# Side-chain substitutions in a minibinder against peroxiredoxin

The peroxiredoxin surface covered by this 90-residue minibinder centres on a helix with an exposed phenylalanine. Nonpolar side chains from nearby loops and a strand extend the patch, and charged residues line its edge. All structures and effects on binding described here are computed, and none is measured.

Target sequence: MLNVGDEAPDFTLMAYDRTMIRLSEYSGNRVILAFYPAAFTGVCTTEMCTFSDSMAKLSNTNVTILGISADNVFANKLFAEENNIKFPLLCDVEREVIKSYDVAIENFGAPGFTASQRSIFVIEEDGSIGYVWIAENPGIEPNYSEIFDYIES

Starting binder sequence: NSKFKSAEEFQAELAFFRSQLRASLRLAKLGGLDPKFIALKERIAAEDDSAEAVQRFLTEAQEGFDGKDSNVKVLISWLKELKEAFEANQ

Backbone model:
């Protein structure tokens, strides 16, 4: 389990526009990592839209938002387009990042189907984890005001 | 015109499309999705790539499945993009 103060596991993932994004290249910026179980579900849609709508509010902060799921490029692309999501959604198809962050749920809704727990990590400018929230079940949304207050502090 | 720089680049694009389909097919089987939908994905994975085959599959997906289902929508989007890749290679 990753804790506040730990060094965030680095990764490189393809975003839905097929660009490659590496976490460590954001050094000097705070990063919100928003892990979600699956594109097109109601709670995931609400969460990604809420973060997307909040980007203007956060425009004066040095923060980047990255969504991460095990959905493939085409699924996340359609998800972002249909919902006008304005930040990258990263495609952890091999499930290596959700495992390295210890948020993988095996047998999610079907035998053998591994997906991400809904979770939020805030990665500090130095690459350390500053905030961690992991949902008790897939239907629970993050506390957006708590996260944004943390970022603004 | 705004085509791939080489046949090798086009084949790499086709390989990317194929890898994404195969990954989604494995997950569809594990998830116990509609057998007819799985069979369609299997036929697409087994077919030699051609613009004509892609168009046939696109028509079949659009006419034979629930267009509101997210799995169906993703497959249709994948097929449309693959069709565009063939058009760009002309």
């Amino acid at each position: 389990m990753l804790n506040v103060g730990d060094e965030a596991p680095d990764f490189t993932l393809m975003a839905y526009d097929r660009t490659m994004i590496r976490l460590s290249e954001y050094s000097g910026n705070r990063v919100i990592l928003a892990f979600y179980p699956a594109a097109f579900t109601g709670v995931c849609t609400t969460e990604m839209c809420t973060f997307s709508d909040s980007m203007a509010k956060l425009s004066n902060t040095n923060v980047t938002i990255l969504g991460i799921s095990a959905d493939n490029v085409f699924a996340n692309k359609l998800f972002a387009e249909e919902n006008n999501i304005k930040f990258p959604l990263l495609c952890d198809v091999e499930r290596e990042v959700i495992k390295s962050y210890d948020v993988a749920i095996e047998n999610f809704g079907a035998p053998g189907f591994t997906a991400s727990q809904r979770s939020i990590f805030v990665i500090e400018e130095d690459g350390s984890i500053g905030y961690v929230w992991i949902a008790e079940n897939p239907g629970i949304e993050p506390n957006y005001s708590e996260i944004f207050d943390y970022i603004e502090s | 015109n705004s085509k791939f720089k080489s046949a090798e680049e086009f084949q790499a694009e086709l390989a990317f499309f194929r890898s994404q389909l195969r990954a989604s097919l494995r997950l569809a089987k594990l998830g116990g999705l509609d057998p007819k939908f799985i069979a369609l994905k299997e036929r697409i994975a087994a077919e030699d790539d051609s613009a004509e085959a892609v168009q046939r599959f696109l028509t079949e997906a659009q006419e034979g499945f629930d267009g509101k289902d997210s799995n169906v929508k993703v497959l249709i989007s994948w097929l449309k993009e693959l069709k565009e890749a063939f058009e760009a290679n002309q």

Two binder helices meet this surface. Phe16, Phe17 and Gln20 of helix 1, together with Val74, Trp78 and Glu81 of helix 4, surround target Phe74. Binder Glu13, Lys73 and Glu81 form salt bridges with target Arg18, Glu82 and Lys77, respectively. Each round makes one substitution in the best design so far and is judged against that design.

## Round 1: p.Val74Tyr

With tyrosine replacing Val74 in binder helix 4, the design ranks far worse. Valine nestles against target Phe40, Phe74 and Ala75, whereas the variant cannot be placed reliably on the target. A phenol ring may be too large for that space, and valine stays.

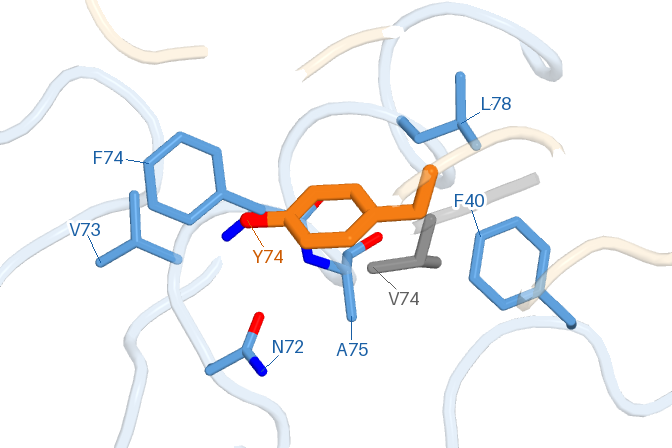
Binder p.Val74Tyr is overlaid on the earlier design's pose, with the old side chain gray, the new one orange and target residues, including Phe40, Phe74 and Ala75, blue. These views use one predicted model apiece and draw its polar contacts as dashes; some don't hold up in repeat predictions, and the text doesn't count them.

## Round 2: p.Phe17Tyr

Changing Phe17 in binder helix 1 to tyrosine gives a poorer predicted binder. The original ring rests on target Phe74, but with tyrosine the binding arrangement becomes uncertain. The only addition is a hydroxyl, which may be costly to bury without a hydrogen-bond partner. Phenylalanine is retained.

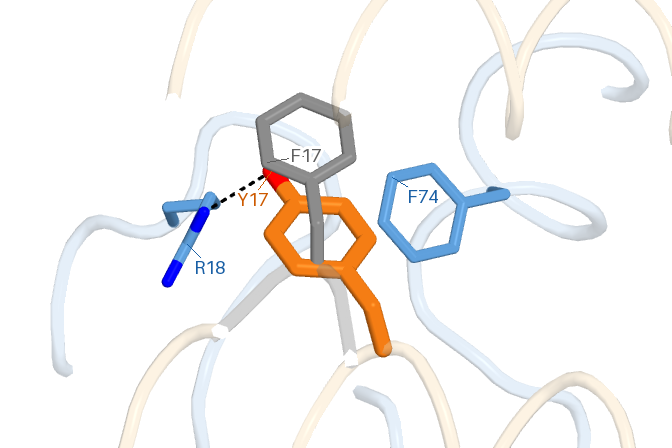
Binder p.Phe17Tyr is shown beside target Arg18 and Phe74.

## Round 3: p.Val74Leu

Leucine in place of binder Val74 is predicted to be very damaging. Valine's fit against target Phe40, Phe74 and Ala75 gives way to an unreliable model of the complex. Both residues are nonpolar, so the likely problem is shape: leucine is longer and branches farther from the backbone.

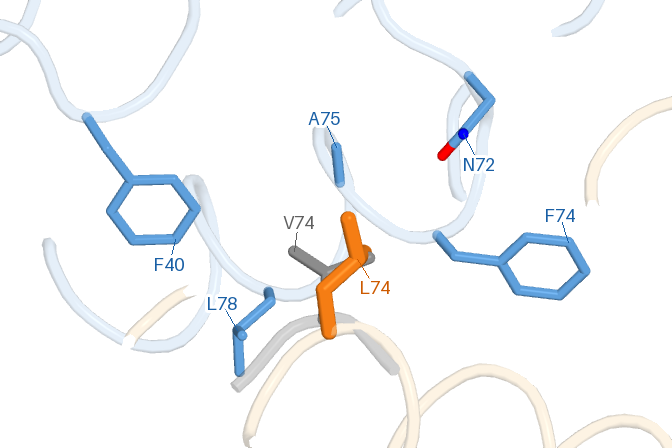
Binder p.Val74Leu appears among target Phe40, Phe74, Ala75 and Leu78.

## Round 4: p.Ser77Leu

When Ser77 in binder helix 4 becomes leucine, the design ranks far better. Serine has no lasting contact with the target, while leucine lies against target Phe74, Lys77 and Leu78. Binder Gln20 also gains packing with target Val73, as does binder Val74 with target Leu78.

Leucine probably covers nonpolar surface that serine leaves open; even lysine offers such surface along its hydrocarbon stem. The substitution is carried forward.

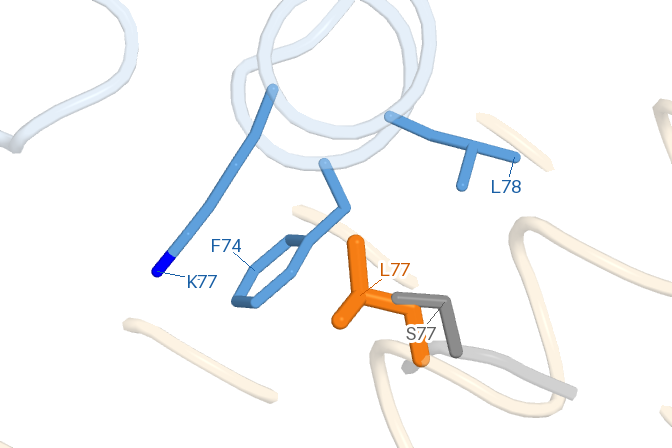
Binder p.Ser77Leu is shown with target Phe74, Lys77 and Leu78.

## Round 5: p.Val74Gln

Glutamine at binder position 74 is far inferior by the score. Valine now touches target Leu78 as well as Phe40, Phe74 and Ala75, and the variant has no dependable placement. A longer side chain ending in a polar amide seems poorly suited to these oily neighbours.

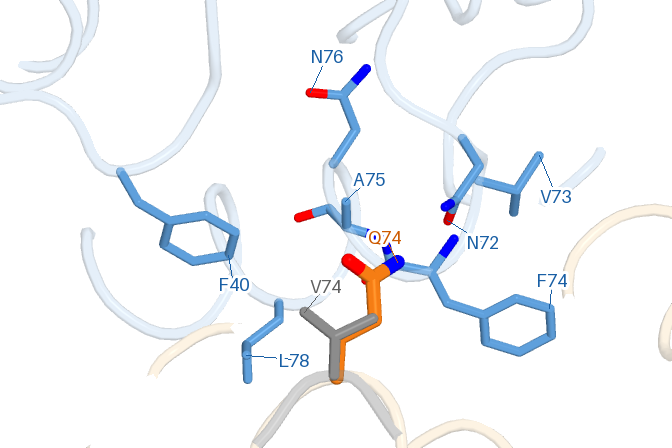
Binder p.Val74Gln is overlaid on the earlier pose near target Phe40, Phe74, Ala75 and Leu78.

## Round 6: p.Phe16Thr

Exchanging Phe16 in binder helix 1 for threonine yields a much poorer predicted binder. Phenylalanine spans target Met14, Arg18, Val73 and Phe74, linking the strand and helix parts of the site. Threonine's contacts cannot be assigned with confidence, but it is probably too short and polar to do the same.

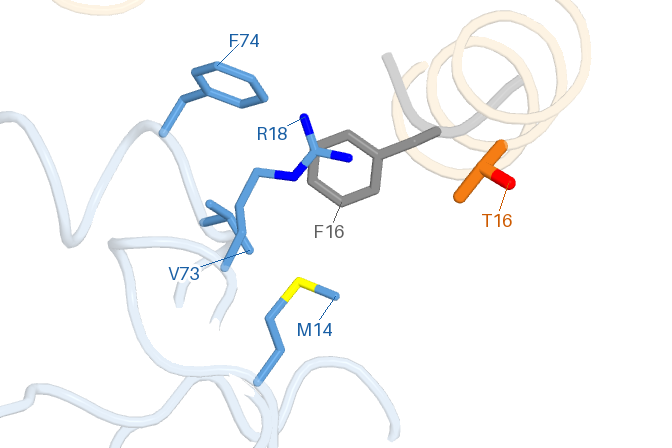
Binder p.Phe16Thr is superimposed on the earlier pose beside target Met14, Arg18, Val73 and Phe74.

## Round 7: p.Phe16Tyr

The design with tyrosine at binder position 16 ranks far worse. Although the ring is preserved, no trustworthy complex emerges. The space that phenylalanine occupies between target Met14, Arg18, Val73 and Phe74 may offer neither room nor a partner for a hydroxyl. Binder Phe16 stays.

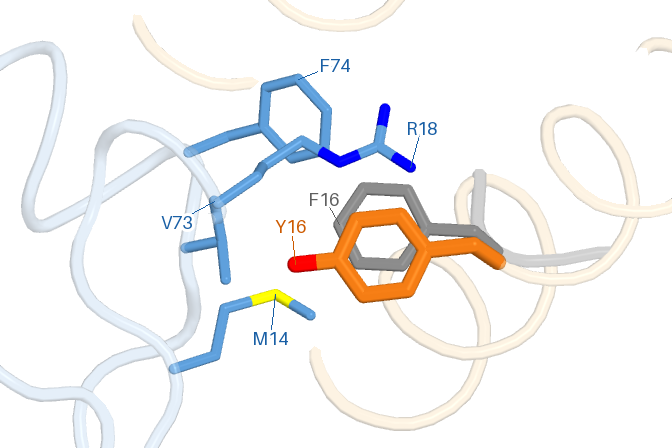
Binder p.Phe16Tyr is laid over the earlier pose with target Met14, Arg18, Val73 and Phe74.

## Round 8: p.Gly31Leu

Substituting leucine for Gly31 in binder helix 1 is predicted to be advantageous. Glycine makes no consistent target contact, and leucine only grazes target Ala110 and Phe113. Neighbouring binder Leu30 regains its starting contact with target Gly112.

Such light contacts may not be the whole explanation. Leucine also favors helical structure more than flexible glycine does, so it could steady this stretch of the binder. Leu31 joins Leu77 in the best design so far.

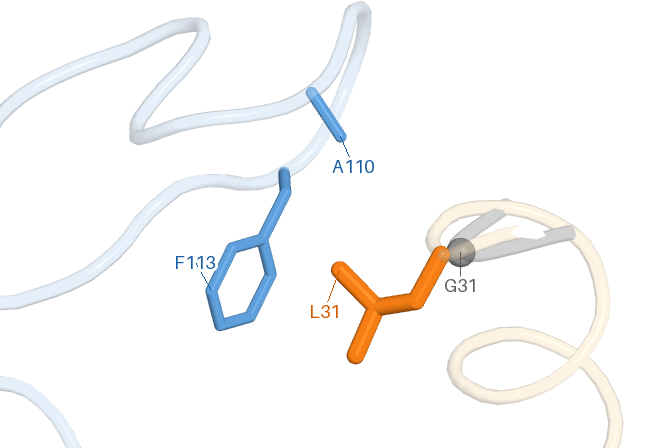
Binder p.Gly31Leu is shown near target Ala110 and Phe113.

## Round 9: p.Val74Met

Methionine in place of binder Val74 ranks far worse. It still reaches target Phe40, Ala75 and Leu78, but loses valine's contact with target Phe74. New packing between binder Lys73 and target Leu78 does not compensate. The flexible chain may be accommodated only by disturbing the fit around the central ring.

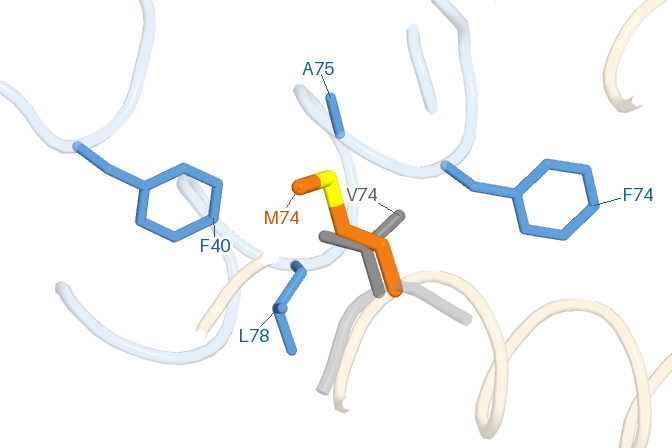
Binder p.Val74Met appears with target Phe40, Phe74, Ala75 and Leu78.

## Round 10: p.Leu77Gln

Turning binder Leu77 into glutamine is predicted to be highly damaging. Where leucine sits firmly on target Phe74, Lys77 and Leu78, glutamine merely brushes them. Binder Gln20 loses both its hydrogen bond and its packing with target Val73, and binder Val74 loses target Leu78.

Since glutamine is similar in size, leucine's nonpolar character seems to matter, with effects that reach both binder helices. Leucine is kept.

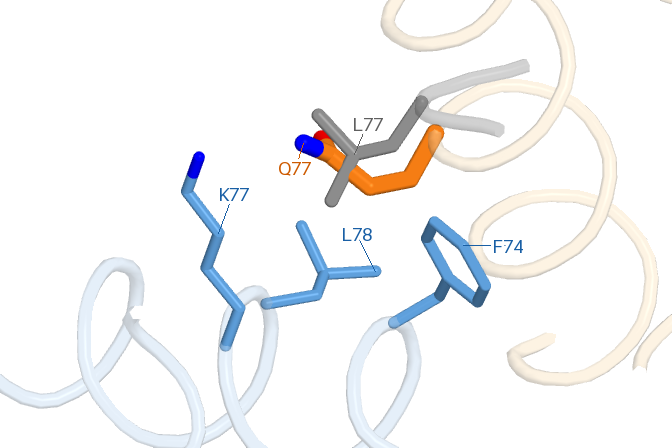
Binder p.Leu77Gln is drawn beside target Phe74, Lys77 and Leu78.

## Round 11: p.Lys73Arg

Arginine replacing Lys73 in binder helix 4 is predicted to be tolerated, ranking about the same. Either residue forms a salt bridge with target Glu82, which suggests that both ways of supplying a positive charge serve here. Binder Leu31 gains packing on target Phe113 without a net benefit, and lysine remains.

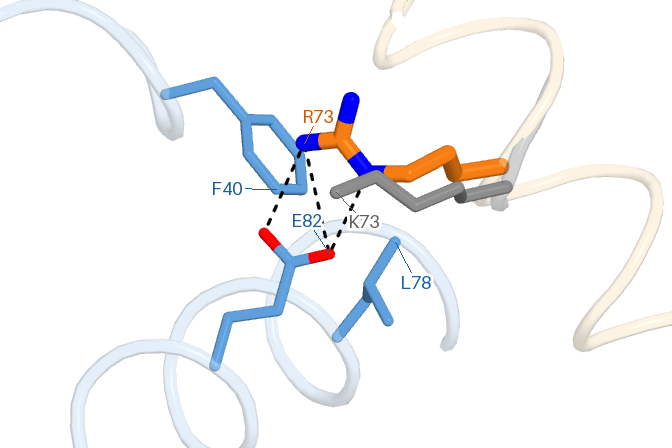
Binder p.Lys73Arg is shown with target Phe40, Leu78 and Glu82.

## Round 12: p.Val74Phe

Phenylalanine at binder position 74 makes a far poorer predicted binder. Valine fits among target Phe40, Phe74, Ala75 and Leu78, while the variant's position on the target is unresolved. Like tyrosine, it probably crowds the site, so tyrosine's hydroxyl is unlikely to be the sole problem in round 1.

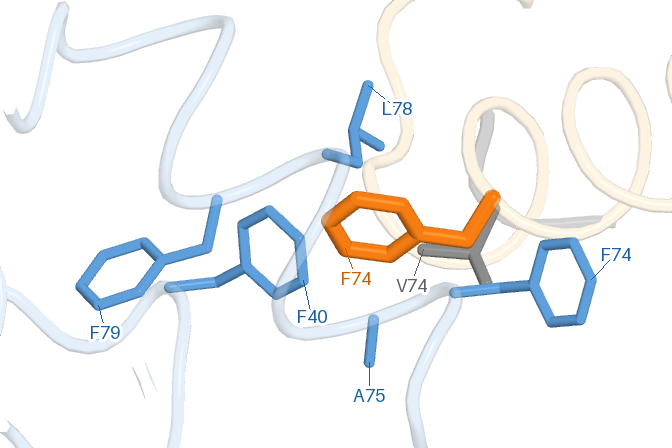
Binder p.Val74Phe is overlaid on the earlier pose among target Phe40, Phe74, Ala75, Leu78 and Phe79.

## Round 13: p.Val74Leu

Leucine again replaces binder Val74, now with binder Leu31 and Leu77 present, and ranks far worse. No credible arrangement takes the place of valine's packing on target Phe40, Phe74, Ala75 and Leu78. Gains elsewhere apparently do not make room for a longer side chain here.

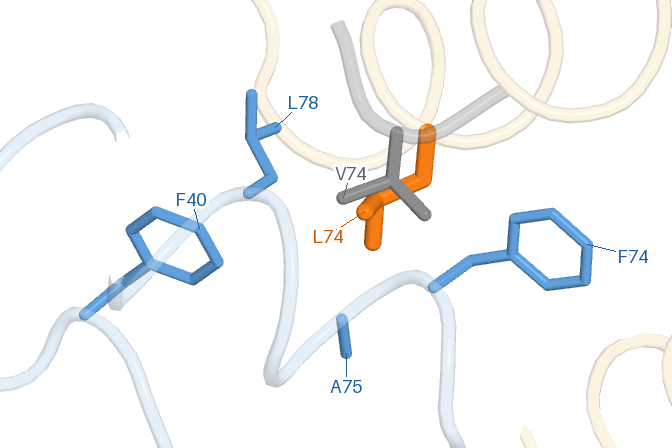
Binder p.Val74Leu is drawn with target Phe40, Phe74, Ala75 and Leu78.

## Round 14: p.Gln20Trp

With tryptophan instead of Gln20 in binder helix 1, the design is far inferior by the score. Glutamine hydrogen-bonds to the backbone of target Val73 and lies against that residue and target Phe74. Tryptophan keeps the Phe74 contact but shifts its hydrogen bond and other packing to target Asn72.

Elsewhere, binder Leu30 loses target Gly112, while binder Lys73 gains packing with target Leu78 and Glu82. The bulky indole may nudge the binder out of position, and its new contacts seem a poor trade for the backbone bond. Glutamine stays.

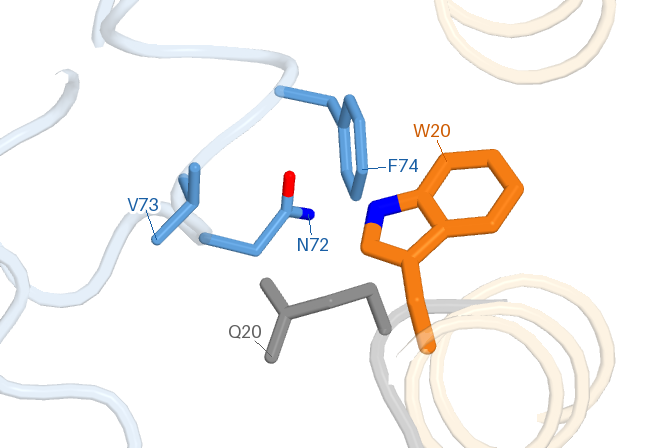
Binder p.Gln20Trp is shown beside target Asn72, Val73 and Phe74.

## Round 15: p.Leu27Phe

Replacing Leu27 in binder helix 1 with phenylalanine gives a better predicted binder. Both side chains contact target Phe113, and binder Leu31 now settles against it too. That extra contact brings no net gain in round 11, so the broader aromatic face at position 27 may be what helps. Phe27 is carried forward.

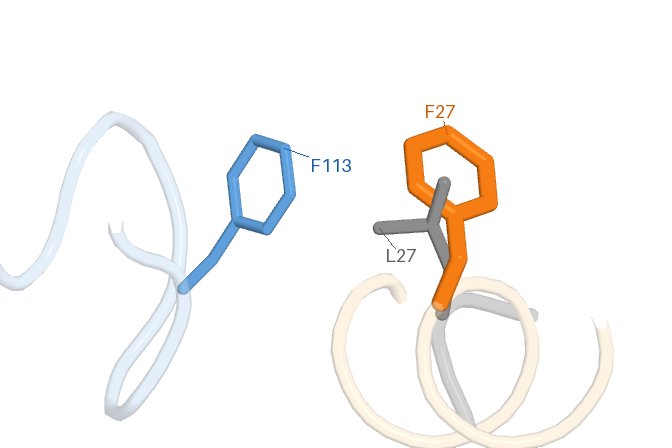
Binder p.Leu27Phe appears next to target Phe113.

## Round 16: p.Trp78Phe

Phenylalanine in place of Trp78 in binder helix 4 leaves the ranking essentially unchanged. Each rests against target Phe74, so a single ring appears sufficient for this contact. The best design so far keeps tryptophan.

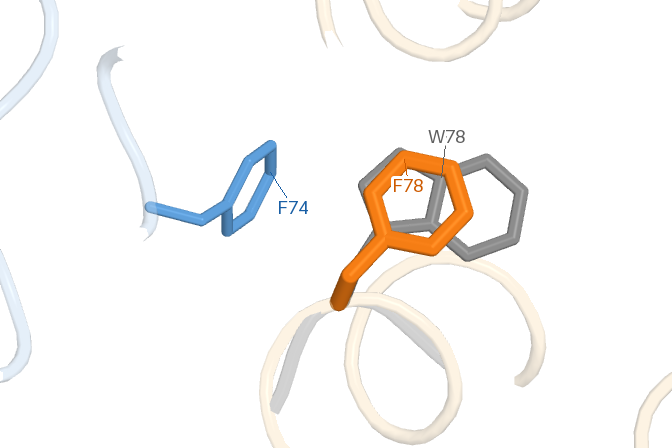
Binder p.Trp78Phe is shown with target Phe74.

## The resulting design

The best design overall combines p.Leu27Phe, p.Gly31Leu and p.Ser77Leu. It ranks far better than the start, and its interface is predicted with confidence.

Final binder sequence: NSKFKSAEEFQAELAFFRSQLRASLRFAKLLGLDPKFIALKERIAAEDDSAEAVQRFLTEAQEGFDGKDSNVKVLILWLKELKEAFEANQ

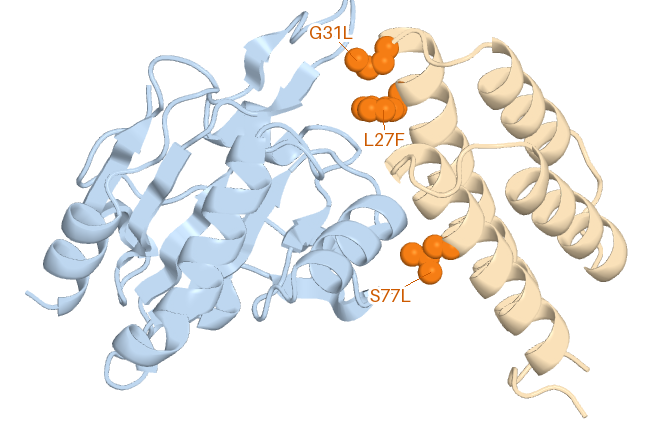
The whole final complex shows the target in pale blue and the binder in pale orange, with side chains that differ from the start as orange spheres.

## What this target wants from a binder

The predictions favor a close, largely nonpolar enclosure around target Phe74. On binder helix 1, this means phenylalanine at positions 16 and 17, plus Gln20 to bond with the backbone of target Val73. On helix 4, it means compact Val74, nonpolar Leu77 and either tryptophan or phenylalanine at position 78.

A second favored cluster places binder Phe27, Leu30 and Leu31 against target Phe113. At the rim, the modelled complex keeps salt bridges from binder Glu13, Lys73 and Glu81. Arginine serves about equally well at position 73, and the two glutamates are untested.

The predictions argue against enlarging binder Val74, where every replacement tried is bigger and ranks far worse. They also disfavor tyrosine at binder position 16 or 17, threonine at 16, tryptophan at 20, and polar serine or glutamine at 77. Added nonpolar bulk appears useful where target surface lies uncovered, and costly where the fit is already close.